Biochemist: The target is Rpo11, a subunit of DNA-directed RNA polymerase from a Thermoprotei archaeon, and the binder is a nanobody.

Target sequence: MKIRILERNERSMKFEVIGEGHTFCNLLRDFLIRNPDVEFAAYRIDHPLVSNPIFYLRTKESKPEDALKKAAEEIIKALEVFKSNFMKILKQSE

Starting nanobody: QVQLQESGGGLVQAGGSLRLSCAASGSIGTIDFMGWYRQAPGKQREFVAISDDGGAQYAGSVKGRFTISRDNAKNTVYLQMNSLEPEDTAVYYCNVITTSAEYWGQGTQVTVSA

Structure prediction before any mutation:
């Protein structure tokens, strides 16, 4: 996965998510919109087989990149919780 | 240039319904997103809804009552507003984000009486 910034303003950012599709974009969007400072987060994929997703993020007060970093950190936390709980189950079944 | 024309506003009693529409015309190019904002008297503009390829997003205050839809062949976005409340009274603005720019409509008044 690569990210390419297409436009960047004080309260908005447009970027490509190269090598991903609906699965990652829905996940990222869902975590972004949990932040009350995120006004909206939206994406489109013109041609899923040949086009990269275009993502647009608008914030109310903070910088868009800070909202994006926070969403990424929350995704990591969610995955760490999954990993920890799964490892617990494996130890219990020994 | 791009022109946005909202329609469908008006006066309605609480509990009623309205359907807004916004048609984009002119040298549009590729439209990335279409959505709706509103501004009540003495308040800041607030997000209402946006349509994207992952579905739709709504402000918490309208979720479950409002439905956004889009007709890409007509470059038109709709907002179905059900179970309207006096707090929904505002000027509703169409918002279009293209590959190159962001556009706003002139607004349509929605008034919900008790």
């Amino acid at each position: 996965m690569k990210i390419r910034i297409l436009e960047r303003n004080e309260r908005s950012m447009k970027f490509e998510v190269i090598g991903e599709g609906h699965t990652f974009c829905n996940l990222l969007r869902d975590f972004l919109i949990r932040n009350p400072d995120v006004e909206f987060a939206a994406y489109r994929i013109d041609h899923p087989l040949v086009s990269n997703p275009i993502f647009y993020l608008r914030t109310k007060e903070s910088k868009p990149e800070d909202a994006l970093k926070k969403a990424a950190e929350e995704i990591i936390k969610a995955l760490e919780v999954f990993k920890s709980n799964f490892m617990k189950i494996l130890k219990q079944s020994e | 240039q791009v022109q946005l024309q909202e329609s469908g506003g008006g006066l309605v009693q609480a509990g009623g319904s309205l359907r807004l529409s916004c048609a984009a015309s002119g040298s549009i190019g590729t439209i990335d997103f279409m959505g709706w904002y509103r501004q009540a008297p003495g308040k800041q503009r607030e997000f209402v809804a946006i349509s994207d390829d992952g579905g739709a997003q709504y402000a918490g205050s309208v979720k479950g009552r409002f439905t956004i839809s889009r007709d890409n062949a007509k470059n038109t976005v709709y907002l179905q507003m059900n179970s309207l409340e006096p707090e929904d009274t505002a000027v509703y603005y169409c918002n279009v984000i293209t590959t190159s720019a962001e556009y706003w409509g002139q607004g349509t008044q929605v008034t919900v009486s008790a």

Where is the site?

Structural biologist: It centres on the target's strand residues E39 to R44, with K14, Y56 and R58 on other strands and R29 on a helix. Nanobody numbering is sequential along the chain. All structures and binding changes here are computed predictions, not measurements.

Biochemist: Does G54Y, in the binder's CDR2, tend to improve or spoil binding?

Structural biologist: It is predicted to spoil it badly. The glycine backbone hydrogen-bonds to the target's R29. The mutant cannot be placed reliably, so I can only infer that tyrosine is too bulky or the loop needs glycine's flexibility.

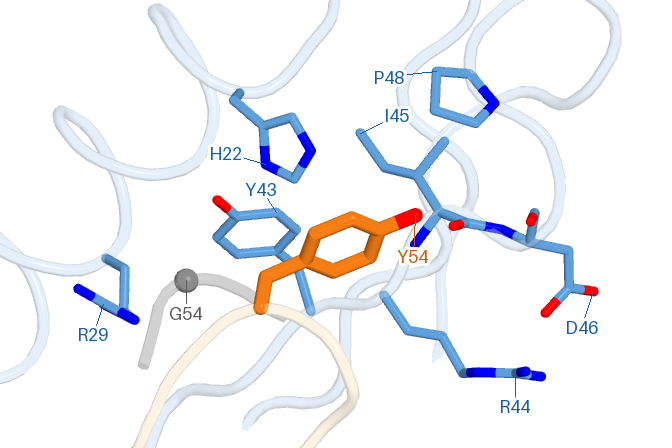
G54Y laid onto the earlier pose near target R29 and Y43, with the old side chain gray, the new one orange and target residues blue. Here and below, any dashes link polar atoms that lie close in one sampled model; the text follows the consensus of the predictions, so the two can differ.

Biochemist: Would E102G, in CDR3, be preferred over the best design so far?

Structural biologist: No, they are predicted to be about even. The salt bridge to target R58 goes, and in a different pose the glycine just grazes E39 and F40. That bridge seems dispensable, though the changed pose clouds the comparison.

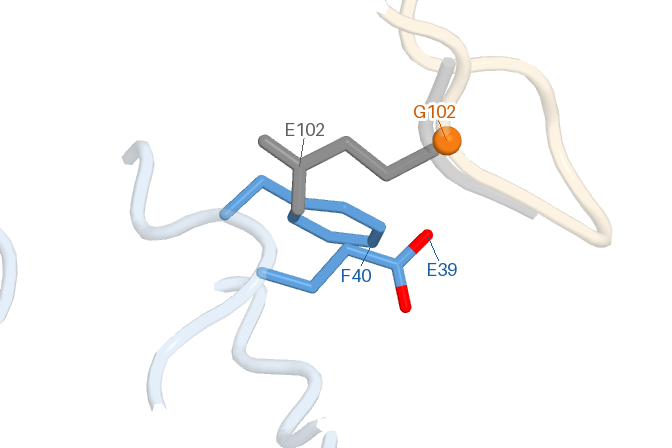
E102G near target E39 and F40, with the old binder laid onto the new pose.

Biochemist: If I31L, F33D and I50L were built together, would that beat the best design so far?

Structural biologist: Probably not; it is predicted to fall far short. In CDR1, I31 only brushes target R44, while F33 lies against A42, Y43, R44 and Y56. CDR2's I50 rests on F40. No dependable pose emerges. Burying a charge in place of the ring could be costly, but the swaps cannot be separated.

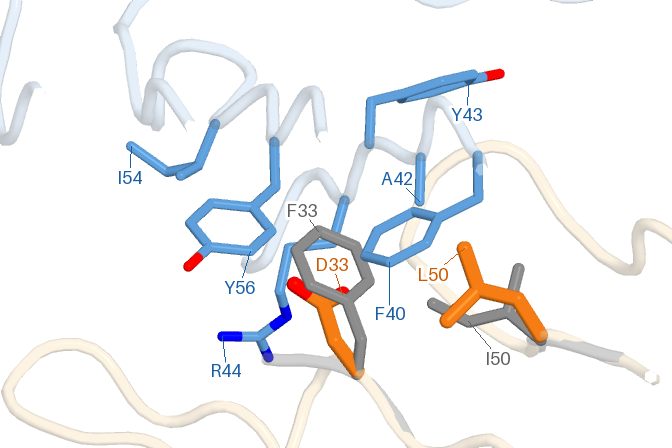
F33D and I50L laid onto the earlier pose near target F40, A42 and Y56.

Biochemist: Does T98S, in CDR3, favour or disfavour binding?

Structural biologist: Neither, by prediction. The threonine's backbone hydrogen-bonds to target K14, whereas serine makes only slight contact there. Losing that bond and a methyl group appears to cost little.

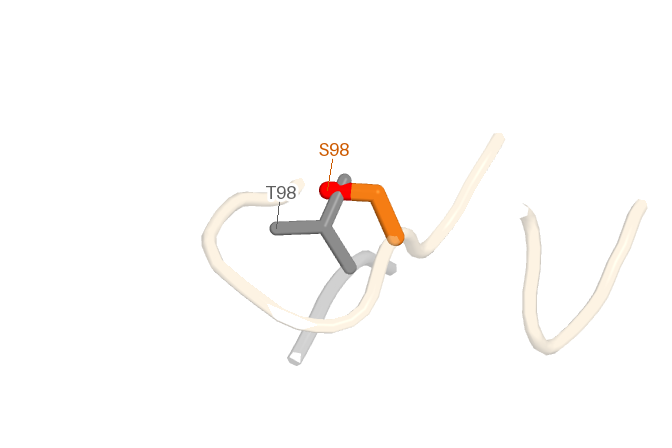
T98S, with no target residue close enough to be drawn.

Biochemist: Can you tell me whether T99S, next door, improves or worsens it?

Structural biologist: It looks neutral in the model. Both residues hydrogen-bond to target K14 through the backbone, which presumably makes the methyl group unnecessary.

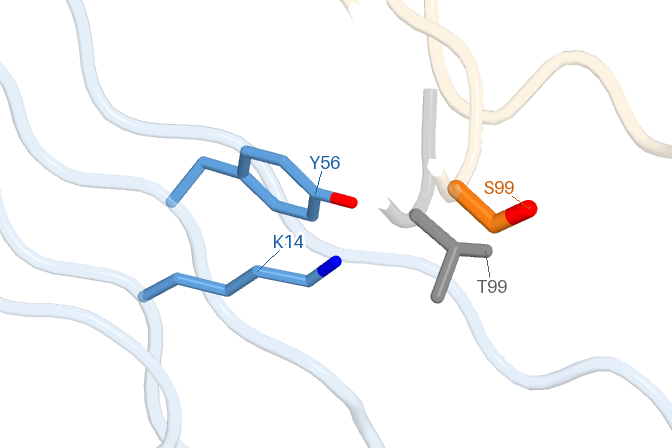
T99S beside target K14 and Y56.

Biochemist: With D32W, F33H and D52E together, is binding increased, decreased or unchanged?

Structural biologist: Predicted binding is greatly decreased. The binder's D32 forms salt bridges with target K14 and R44. Its D52 pairs with R29, touches A42 and hydrogen-bonds to the Y43 backbone. The mutant's placement is uncertain. Tryptophan adds bulk, histidine makes the central ring more polar and glutamate lengthens the acid; any could be responsible.

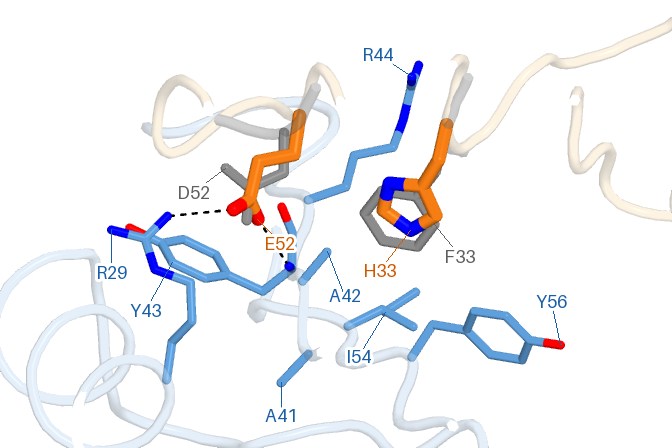
D52E and F33H near target R29, A42, Y43 and Y56.

Biochemist: Do D52T, Q57N and I97L together tend to help or hurt?

Structural biologist: They are predicted to hurt. CDR2's Q57 lies against target R29 and I33 and hydrogen-bonds to the A41 backbone, while CDR3's I97 meets F40 and Y56. Threonine removes the charge at 52, asparagine shortens 57 and leucine moves the branch at 97. Without a trustworthy pose or separate swaps, I cannot assign blame.

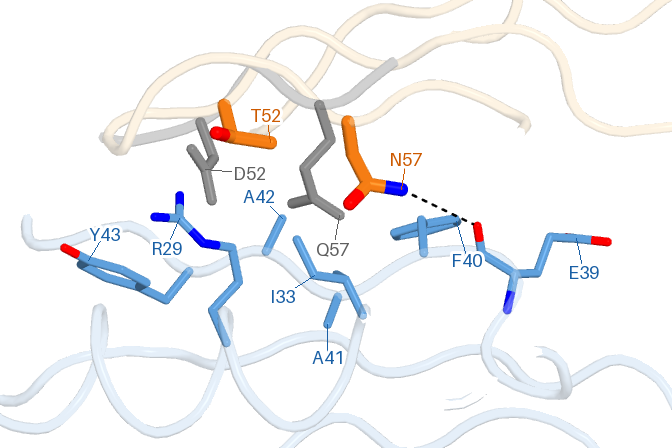
Q57N and D52T near target R29, I33, A41 and Y43.

Biochemist: Would F33V alone be preferred over the best design so far?

Structural biologist: No, the design with phenylalanine is predicted to bind better. Valine is still hydrophobic, but probably too small to cover the target from A42 to Y56. The mutant's pose is unresolved, yet this lone swap suggests that the ring matters.

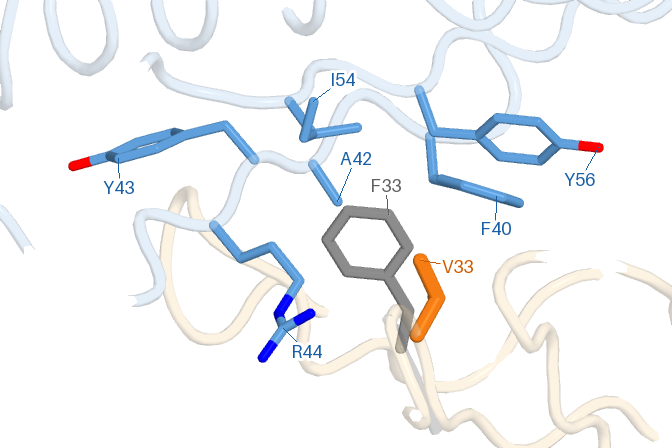
F33V laid onto the earlier pose near target A42, Y43, R44 and Y56.

Biochemist: Would a mutant with I31V, D52E and G54Y come out ahead?

Structural biologist: Probably not; it is predicted to fall short. I31 has little contact to lose, whereas binder D52 and G54 both engage target R29. The new contacts are uncertain. G54Y is unfavourable alone and might suffice to explain this, leaving the other swaps unjudged.

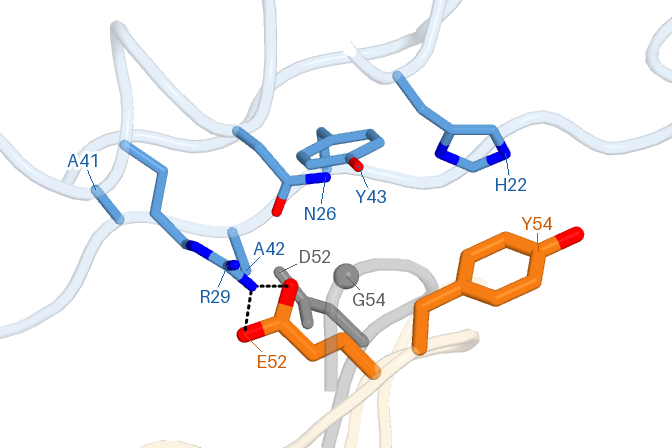
D52E and G54Y near target H22, N26, R29 and Y43.

Biochemist: Does D32Q favour or disfavour binding?

Structural biologist: It favours predicted binding, and becomes the best design so far. Glutamine gives up the salt bridges to target K14 and R44, but hydrogen-bonds to K14 and still lies against R44. Elsewhere, binder I97 loses touch with F40. The contacts don't readily explain the gain; perhaps a neutral amide is cheaper to strip of water than a carboxylate.

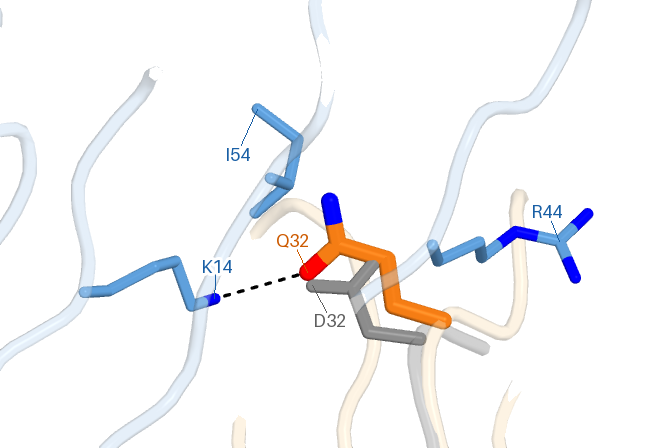
D32Q beside target K14, R44 and I54.

Biochemist: With Q32 in place, does I50V improve or worsen binding?

Structural biologist: It worsens it, in the prediction. Isoleucine now touches both F40 and A42 of the target, while valine reaches only F40. The extra carbon probably helps fill this hydrophobic patch.

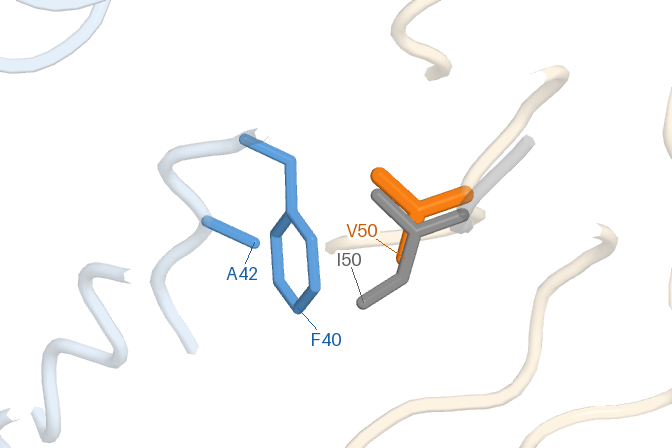
I50V beside target F40 and A42.

Biochemist: How would you classify the effect of G55R, in CDR2?

Structural biologist: As a large decrease in predicted binding. The glycine just skims target R29, and the mutant has no reliable placement. Arginine would bring bulk and a positive charge next to another arginine, and may also strain the loop.

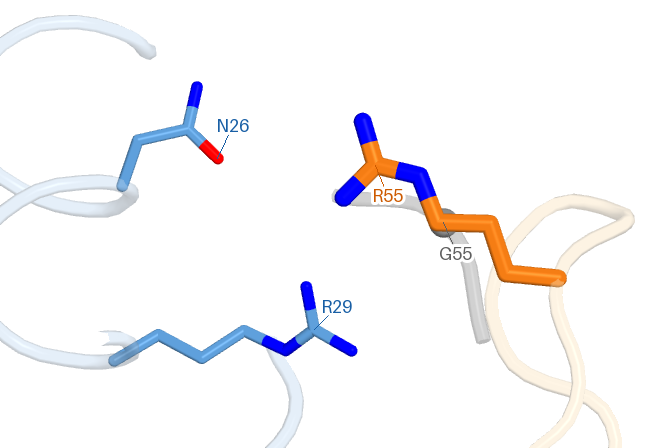
G55R near target N26 and R29.

Biochemist: Do D52N, D53E and G54P together tend to improve or spoil binding?

Structural biologist: They are expected to spoil it severely. The binder's D53 pairs backbone to backbone with target Y43, rests against Y43 and R44, and hydrogen-bonds to the I45 backbone. Its neighbours both engage R29. The model cannot settle on a pose. Proline could distort this loop, but the lost charge at 52 or longer acid at 53 may contribute.

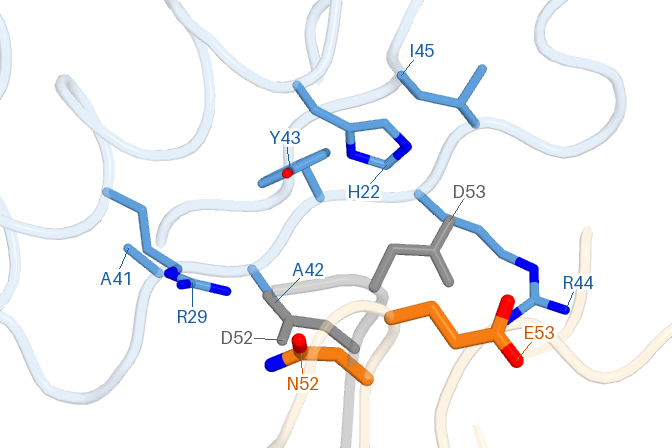
D53E and D52N near target R29, Y43, R44 and I45.

Biochemist: Would I97V be preferred over the best design so far?

Structural biologist: Yes, it is predicted to bind better, and it is carried forward with Q32. Isoleucine presses against target Y56, whereas valine only brushes Y56 and K14. Meanwhile binder F33 gains contact with I54, I50 with Y56 and D53 with H22, though the E102 salt bridge to R58 disappears. Trimming this side chain may let the rest settle closer.

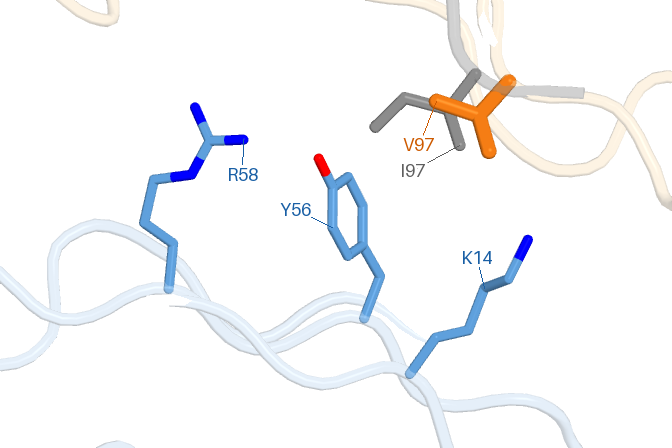
I97V beside target K14, Y56 and R58.

Biochemist: If D52L, G54L and G55R were added, would that beat the best design so far?

Structural biologist: Probably not; the prediction is far worse. Leucine at 52 can form neither the salt bridge to target R29 nor a side-chain hydrogen bond to Y43. Both glycines, which lightly touch R29, become bulky. No credible pose results, and G55R is already unfavourable alone, so the leucines' share is unknown.

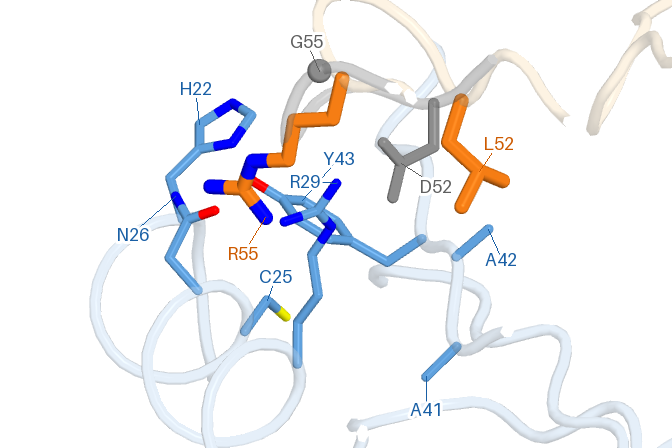
D52L and G55R laid onto the earlier pose near target N26, R29 and Y43.

Biochemist: Do D52S, A56D and Q57N together favour or disfavour binding?

Structural biologist: They favour it in the model, and all three join the best design so far. Serine loses the salt bridge to target R29 but keeps the A42 contact and the hydrogen bond to Y43's backbone. R29, which the alanine only grazes, now hydrogen-bonds to the backbones of binder D56 and G55. Asparagine leaves R29 but still touches F40 and bonds to A41's backbone. Moving the negative charge along the loop may suit R29, though no single swap can take the credit. Q57N also appears in the earlier losing mutant, so its context matters to the outcome.

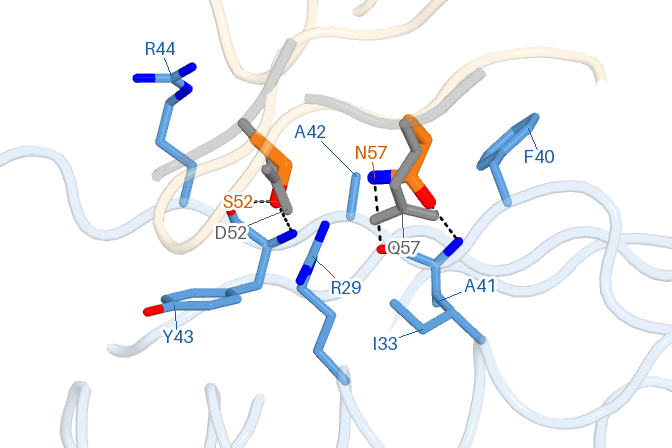
Q57N and D52S near target R29, F40, A41 and Y43.

Biochemist: Does T98N improve or worsen binding?

Structural biologist: Neither; it is predicted to be about neutral, so threonine stays. Asparagine keeps the backbone hydrogen bond to target K14. As with serine, the side chain seems to matter little.

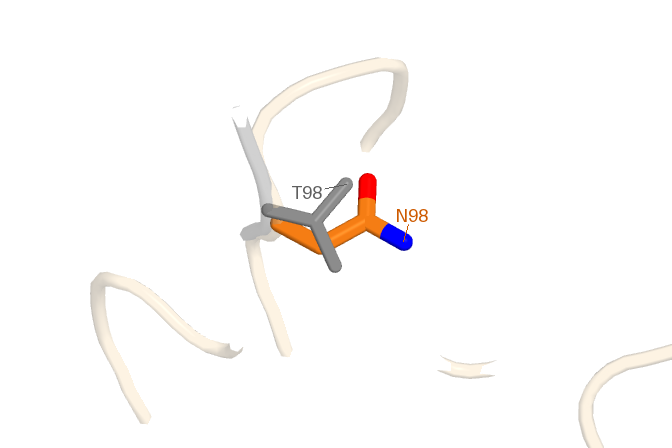
T98N, with no target residue near enough to be drawn.

Biochemist: Which design is best overall?

Structural biologist: The one carrying D32Q, D52S, A56D, Q57N and I97V. It is predicted to bind far better than the start, with a confidently modelled interface.

Final sequence: QVQLQESGGGLVQAGGSLRLSCAASGSIGTIQFMGWYRQAPGKQREFVAISSDGGDNYAGSVKGRFTISRDNAKNTVYLQMNSLEPEDTAVYYCNVVTTSAEYWGQGTQVTVSA

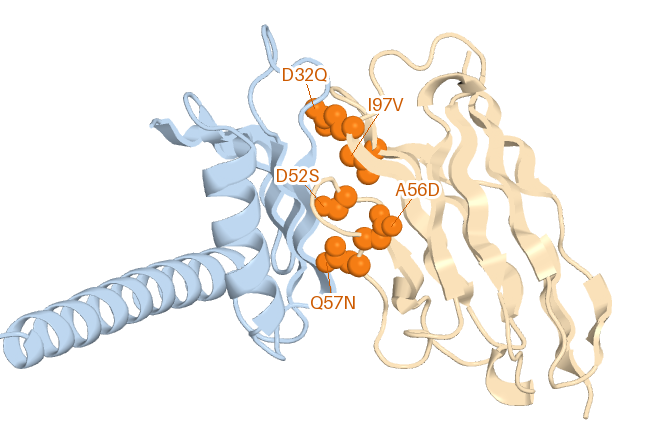
The final complex, with the target pale blue, the binder pale orange and side chains that differ from the start as orange spheres.

Biochemist: So what does this target want from a binder?

Structural biologist: The predictions favour hydrophobic cover over the target's F40, A42 and Y56. The binder supplies it with an aromatic ring at 33, isoleucine at 50 and a compact valine at 97, while framework F47 meets E39 and F40.

Around that, they favour hydrogen bonds. CDR2's S52, D53 and N57 hold the target backbone at A41, Y43 and I45, and the backbones of G55 and D56 engage R29, with the swaps at 52, 56 and 57 supported only as a set. Near K14, neutral glutamine at 32 is preferred to aspartate, and 98 and 99 tolerate the small polar replacements tried.

They argue against shrinking 33 or 50 to valine, or putting tyrosine at 54 or arginine at 55, where glycine is the safer choice. Nor do they reward salt bridges for their own sake: each predicted improvement here gives up some charge pairing.